# Mutating a minibinder against a tyrosine recombinase

The target is a tyrosine recombinase from Enterobacterales.

Target sequence: MPNRRYLTESEVHRLLVAAKQGRNPERDCCLIWMCYIHGCRVSEISHWRLSDVDFASECIYIHRLKNGFSTIHPLYPIEKEVLFSWIAKRSSYKNAESDWVFLSRNGNRISRQVMTPTY

Starting binder: QKRKRKISAEQLLELLNLIVKDEYEDDGDNKNAKPLLKVFAEIMLEDMGYKVIPYYDEDGNIKYLEPVPIDDEEEEEEEEQ

Predicted structure:
């Protein structure tokens, strides 16, 4: 039985500290911050495109998969910092010419693990 | 619109699965590793009332993680093997 639905602020901080010690600190910290601030589903964040990020205007265009409408969201200072840091590091990842904001270490769009189909 | 400043259990599971997949796809170095992020996320999910079940591929690498609500039956049998 679920006791609560959300992480505490202390727990979010612990996730960020842990991400900084992992193999992809800039990317994973950025992912965590985007979930924390925007409230987007991870599946939505994984489909963000560089062409939808506007650092000069400090905003991002977020496409909704359901219902079809899209919105423009401001990038708060911490989001701008972590996104800039990730994008700078992203240039060293495989397939960095891709338009996907978030890349796996193999150069693919970062994607959730799905359940194995019956086989 | 308004900042949410919340991470739900569903978001945490999705984040964990993204990171675990990427670590295993990239290499052999992590086959026995327990990334700190995975450890913390599992503890947090369990505190939220979920039991995180790993599913493995044929090489013994973690393929994905599934949260399962903690069952009353499991509580009654916690001492059994």
């Amino acid at each position: 039985m679920p006791n609560r639905r959300y992480l505490t602020e202390s727990e979010v901080h612990r996730l960020l500290v842990a991400a900084k010690q992992g193999r992809n600190p800039e990317r994973d910290c950025c992912l965590i911050w985007m979930c924390y601030i925007h409230g987007c589903r991870v599946s939505e964040i994984s489909h963000w495109r560089l062409s939808d990020v506007d650092f000069a205007s400090e905003c991002i265009y977020i496409h909704r998969l359901k219902n079809g409408f899209s919105t423009i969201h401001p990038l708060y200072p911490i989001e701008k910092e972590v996104l800039f840091s990730w994008i700078a590091k992203r240039s060293s990842y495989k397939n960095a010419e891709s338009d996907w904001v978030f890349l796996s270490r193999n150069g693919n769009r970062i994607s959730r693990q799905v359940m194995t189909p019956t086989y | 619109q308004k900042r949410k400043r919340k991470i739900s259990a569903e978001q945490l599971l999705e984040l964990l699965n993204l990171i675990v997949k990427d670590e295993y796809e990239d290499d052999g170095d992590n086959k026995n590793a327990k990334p700190l992020l995975k450890v913390f996320a599992e503890i947090m999910l369990e505190d939220m009332g979920y039991k995180v079940i790993p599913y493995y591929d044929e090489d013994g690498n973690i393929k994905y993680l599934e949260p399962v609500p903690i069952d009353d039956e499991e509580e009654e049998e916690e001492e059994e093997q």

All structures and mutation effects described here come from computational prediction rather than measurement.

## Trial 1: E14->Q, N30->E, M44->W, M48->L

These binder mutations are predicted to weaken binding. Q14 loses a salt bridge to target R112. M44 rests against target L7, E11 and L15, whereas tryptophan only grazes R4, perhaps because its rigid ring fits poorly. The starting design stays.

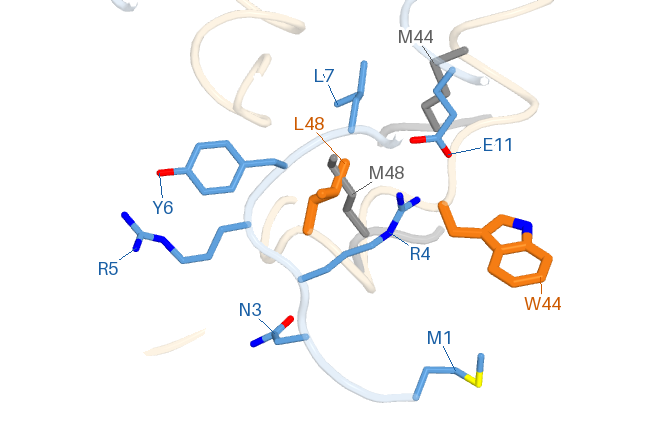
M48->L and M44->W near target R4, Y6, L7 and E11, with old side chains gray, new ones orange and target residues blue. The close-ups each come from a single predicted structure, whose polar contacts are dashed; some don't hold up in repeat predictions, and the text doesn't count them.

## Trial 2: K21->E, D26->E

Predicted affinity increases greatly. K21 lies against target Q113, while E21 hydrogen-bonds to the target backbone at S111 and R112 and pairs with R112's charge. E26 moves a salt bridge from target R105 to R23. Acids plausibly suit this arginine-rich surface, and both mutations carry forward.

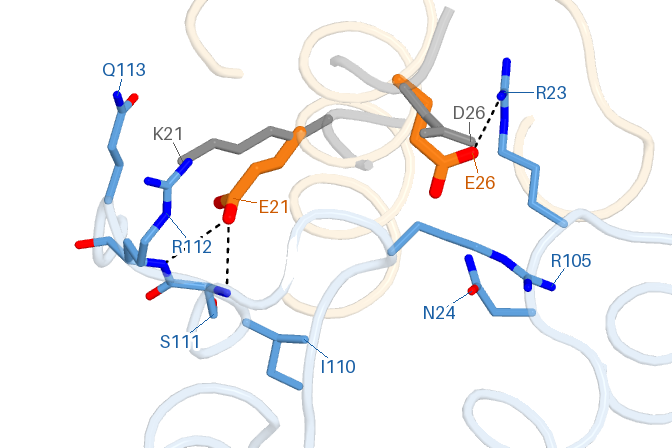
K21->E and D26->E beside target R23, R105, S111 and R112.

## Trial 3: L15->F, Y50->W, E66->S, P67->T

This set is predicted to strengthen binding. In the binder's first helix, L15 touches only target I32, while phenylalanine also reaches D28, L31 and V42. The other three positions make no steady contact, so fuller packing is a likely, though untested, explanation. All four join the best design so far.

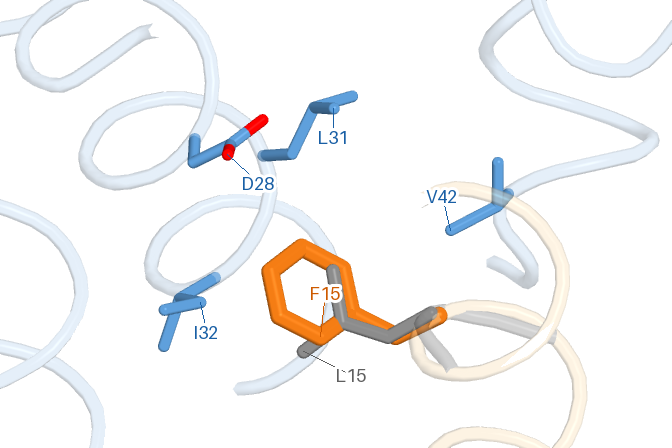
L15->F among target D28, L31, I32 and V42.

## Trial 4: K6->Y, L18->Y, E23->L, A41->Q

The variant is predicted to bind far worse and is dropped. Binder position 6 loses its backbone hydrogen bond to target Y36, and position 18 leaves target R27 for V42, S111 and R112. The binder also shifts, obscuring any single cause.

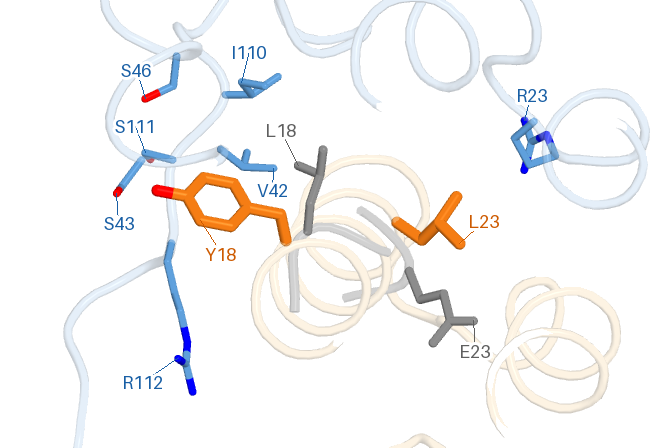
L18->Y and E23->L near target R23, V42, I110 and R112.

## Trial 5: E25->D, E46->A

Predicted affinity falls sharply, and neither mutation is kept. E25 hydrogen-bonds with target S104 and N106; D25 instead makes a backbone hydrogen bond with target R23. Binder position 46 has no steady contact, suggesting that aspartate's shorter reach matters despite its unchanged charge.

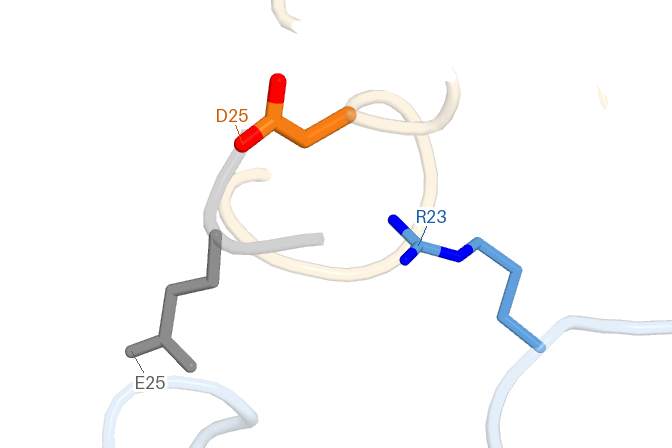
E25->D near target R23, with the old binder overlaid on the new pose.

## Trial 6: L13->K, F40->Q

The pair is predicted to destabilize the complex and is discarded. F40, in the binder's second helix, covers target R14 and A18, which glutamine hardly reaches. Binder position 13 lies outside the interface, so lost aromatic packing is the likelier cause.

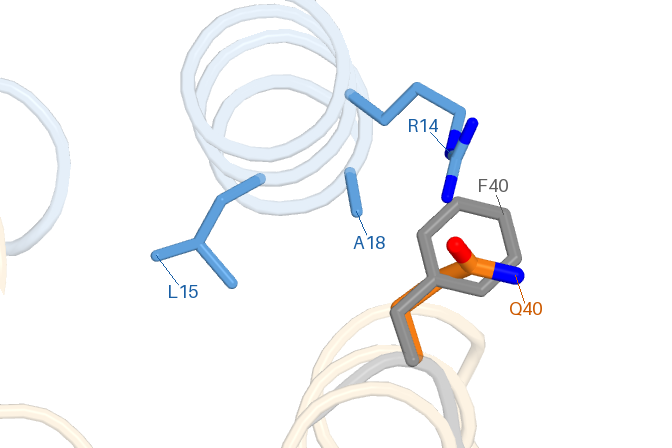
F40->Q beside target R14, L15 and A18.

## Trial 7: E14->D, P35->K

A large drop in predicted affinity rules this pair out. E14 forms a salt bridge with target R41 and hydrogen bonds with V42 and S43. D14 pairs with target R112 instead, and the binder moves. Binder position 35 makes no steady contact, although removing proline could loosen its loop.

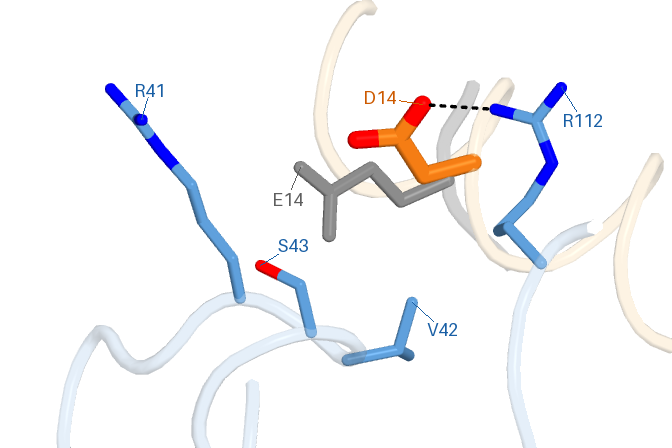
E14->D among target R41, V42, S43 and R112.

## Trial 8: R3->K, E14->D, L18->K, L36->I

Together these are predicted to impair binding severely. K3 loses arginine's packing against target I37 and Y76, D14 has no lasting partner, and K18 brings a charge beside hydrophobic target V42. Any of these could contribute as the binder repositions. None is retained.

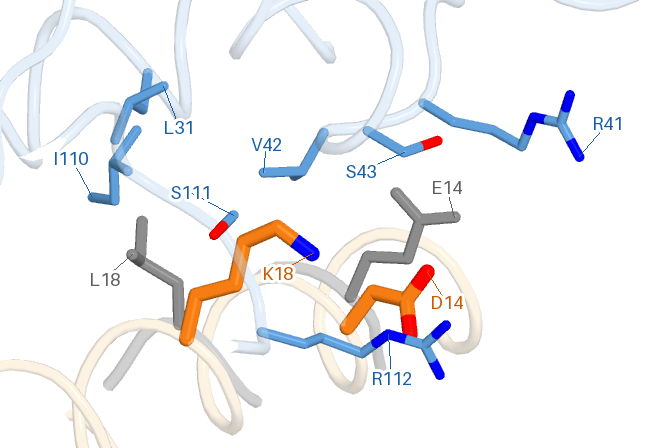
L18->K and E14->D near target R41, V42, I110 and S111.

## Trial 9: Q1->K, K4->G, E14->L, E23->R

Binding is predicted to weaken, so the best design so far stands. The binder settles differently, with L14 trading glutamate's polar bonds for packing against target L31, V42 and I110. G4 loses the backbone hydrogen bond to target I37, possibly through glycine's flexibility.

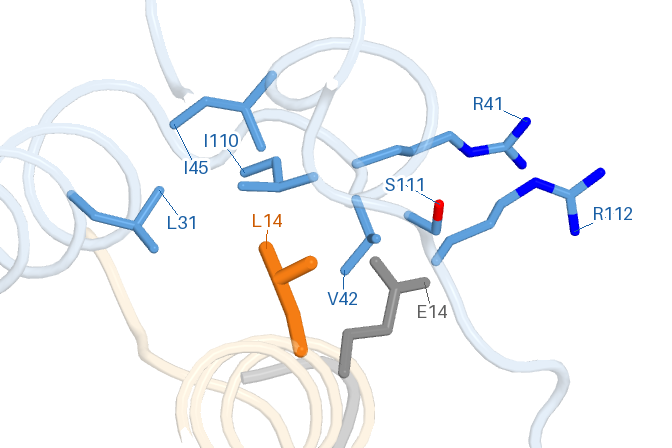
E14->L among target L31, R41, V42 and I110.

## Trial 10: R3->S, K4->R, E26->F, L36->F

This combination is predicted to destabilize the complex greatly and is set aside. F26 still touches target R105 but cannot form glutamate's salt bridge to R23. The small S3 loses target I37, and unchanged E14 loses its hydrogen bonds to target S43, so the cost may be shared.

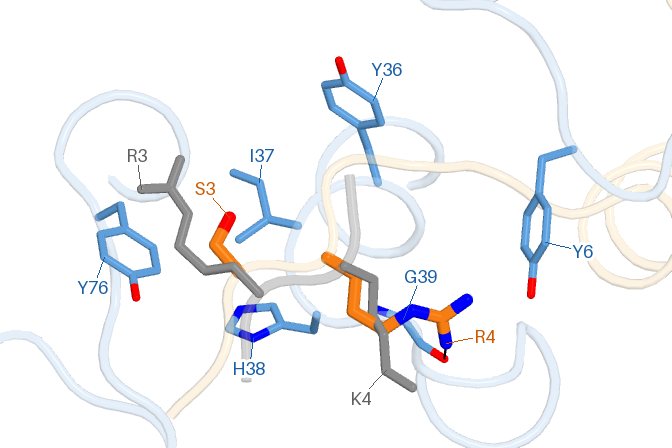
K4->R and R3->S near target I37, H38, G39 and Y76.

## Trial 11: K4->H, E14->D

Predicted affinity is about the same, and the pair is not adopted. H4 loses the backbone bond to target I37. This time D14 stays against target R41 and hydrogen-bonds to S43, suggesting that aspartate alone need not explain the losses in trials 7 and 8.

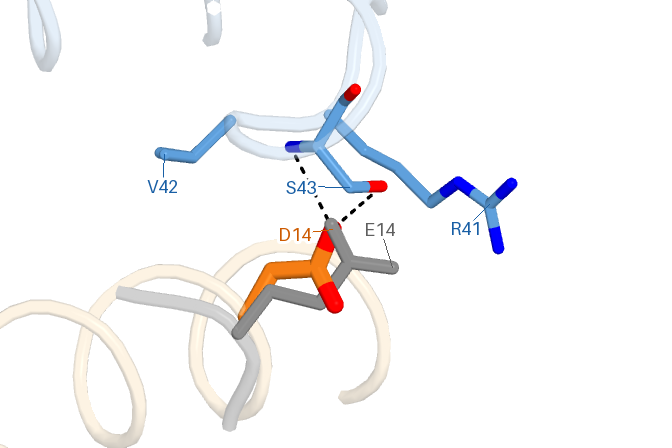
E14->D beside target R41, V42 and S43.

## Trial 12: F15->L, S66->L

The design is predicted to bind much worse. Binder L15 keeps target V42 and gains C35 but gives up D28, L31 and I32. With binder position 66 outside the interface, this supports the inference that the larger ring fills the patch better. F15 and S66 stay.

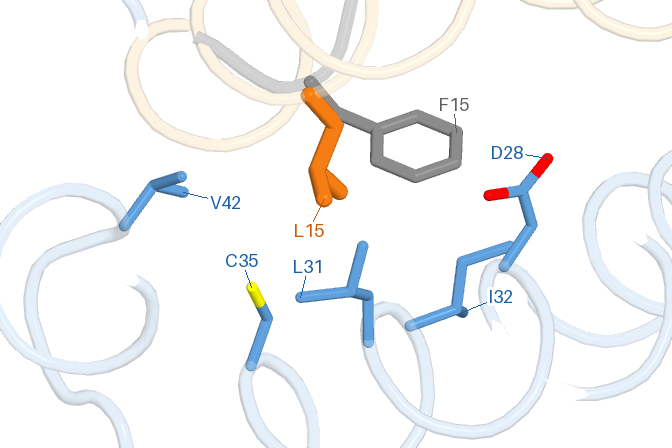
F15->L among target D28, L31, I32, C35 and V42.

## Trial 13: M44->Q, E46->D

These mutations are predicted to weaken binding greatly and are dropped. Q44 abandons methionine's contacts with target L7, E11 and L15, and the binder shifts. A polar amide probably suits this leucine patch poorly. Neither acid at binder position 46 makes steady contact.

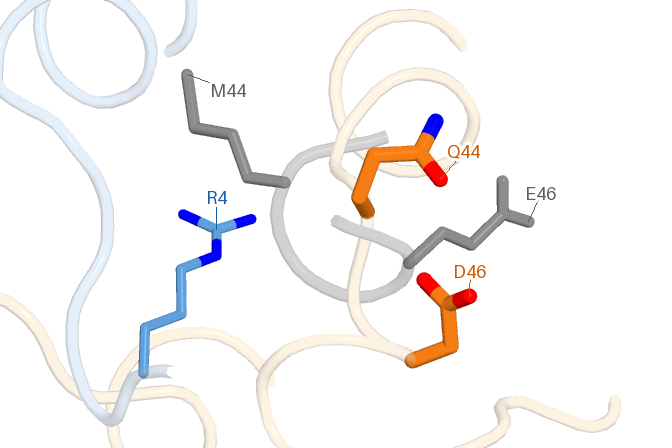
M44->Q and E46->D with target R4, the old binder overlaid on the new pose.

## Trial 14: K6->A, E14->N, D22->N, E23->N

Predicted binding is essentially unchanged, leaving the best design so far in place. A6 preserves the backbone bond to target Y36. N14 keeps the hydrogen bonds to target V42 and S43 without a charge, while N22 loses the salt bridge to target R27. Both charges appear dispensable in this combination.

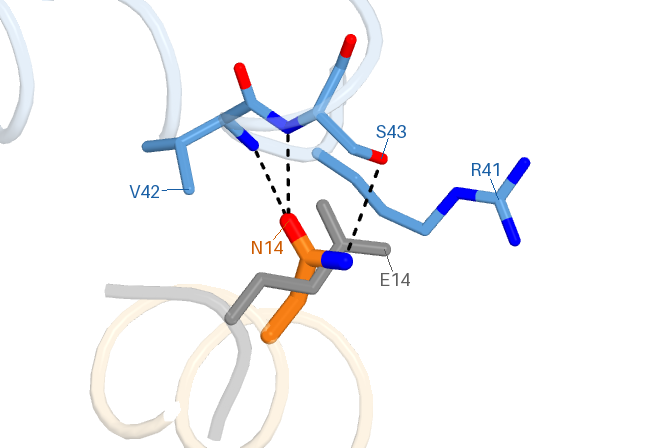
E14->N beside target R41, V42 and S43.

## Trial 15: R5->Q, E14->D, M48->S, Y64->R

Predicted affinity decreases steeply, and nothing carries forward. M48 lies across target R4, R5, Y6 and L7, whereas the much smaller serine only brushes N3 and R5. The binder moves and D14 turns to target R112, so lost methionine packing may be only part of the cause.

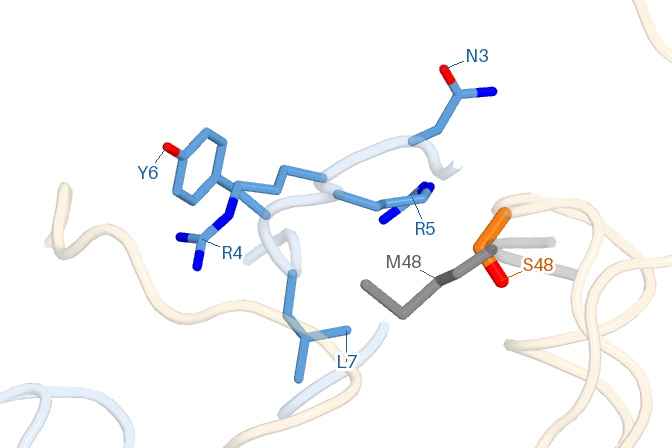
M48->S along target N3 through L7.

## Trial 16: R5->H, F15->L, E25->K, M44->Q

The complex is predicted to be far less stable, and the set is discarded. Binder L15 loses target D28, L31 and V42, K25 loses the hydrogen bond to target S104, and Q44 loses target L15. These echo earlier losses, though their effects cannot be separated.

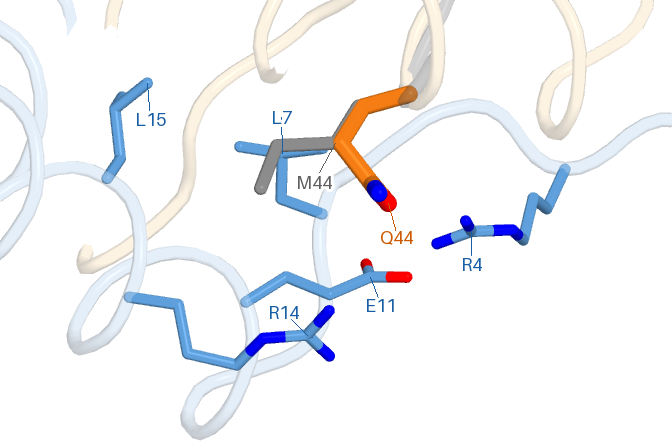
M44->Q near target L7, E11 and L15.

## Trial 17: L18->M, E21->P, E26->R, D47->N

This set is predicted to impair binding heavily and is not kept. M18 touches more of the target than leucine does, but P21 loses the hydrogen bond to target S111 and may distort the helix. R26 loses target R23 and R105, plausibly through charge repulsion.

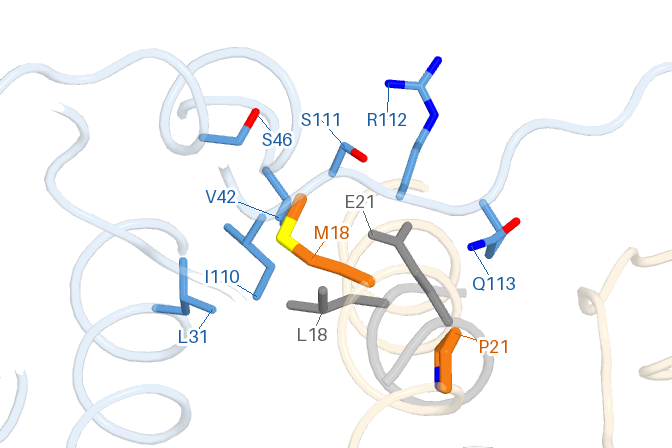
L18->M and E21->P near target V42, I110, S111 and Q113.

## Trial 18: E26->D, D27->N

Predicted affinity holds roughly steady, so the best design so far remains. N27 gives up its salt bridge to target R23, but D26 maintains the one glutamate makes. One salt bridge to this arginine may be enough.

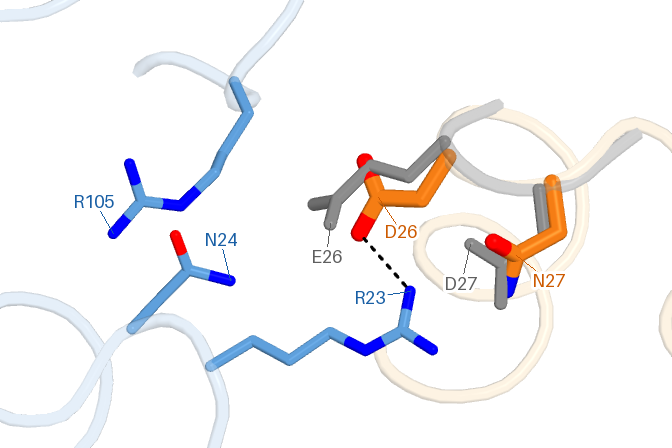
E26->D and D27->N beside target R23, N24 and R105.

## The final design

The overall best combines K21->E and D26->E from trial 2 with L15->F, Y50->W, E66->S and P67->T from trial 3. It is predicted to bind far better than the start, with a confidently modelled interface.

Final binder: QKRKRKISAEQLLEFLNLIVEDEYEEDGDNKNAKPLLKVFAEIMLEDMGWKVIPYYDEDGNIKYLSTVPIDDEEEEEEEEQ

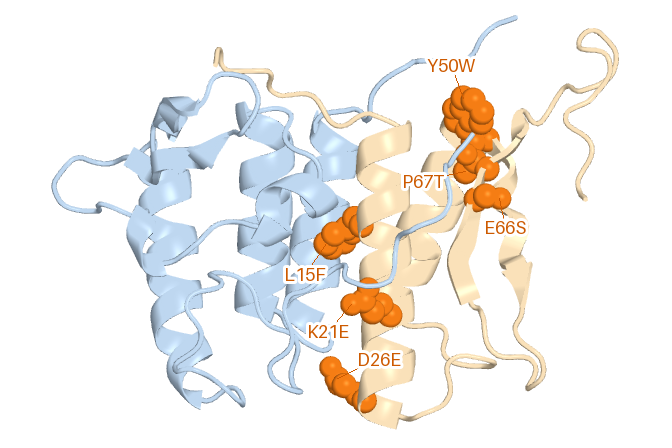
The final complex, with the target pale blue, the binder pale orange and mutated side chains as orange spheres.

## What this target wants from a binder

The predictions favor substantial hydrophobic side chains on both binder helices: F15 against target L31, I32 and V42, F40 against target R14 and A18, and flexible methionines at 44 and 48 around target L7. Binder residues 4 to 7 add backbone hydrogen bonds and tolerate some substitution.

Along the first helix, they favor glutamate at 21 and 25, reaching target S111 and S104, and either acid at 26, facing target R23. Binder position 14 appears to need hydrogen bonding to target S43 more than charge, and glutamate, aspartate or asparagine can supply it.

Since every trial combines mutations, the warnings about individual positions are inferences. The predictions disfavor shrinking binder F15 or E25, putting polar residues at 40, 44 or 48, introducing proline into the first helix, and pointing positive charge at the target's arginines.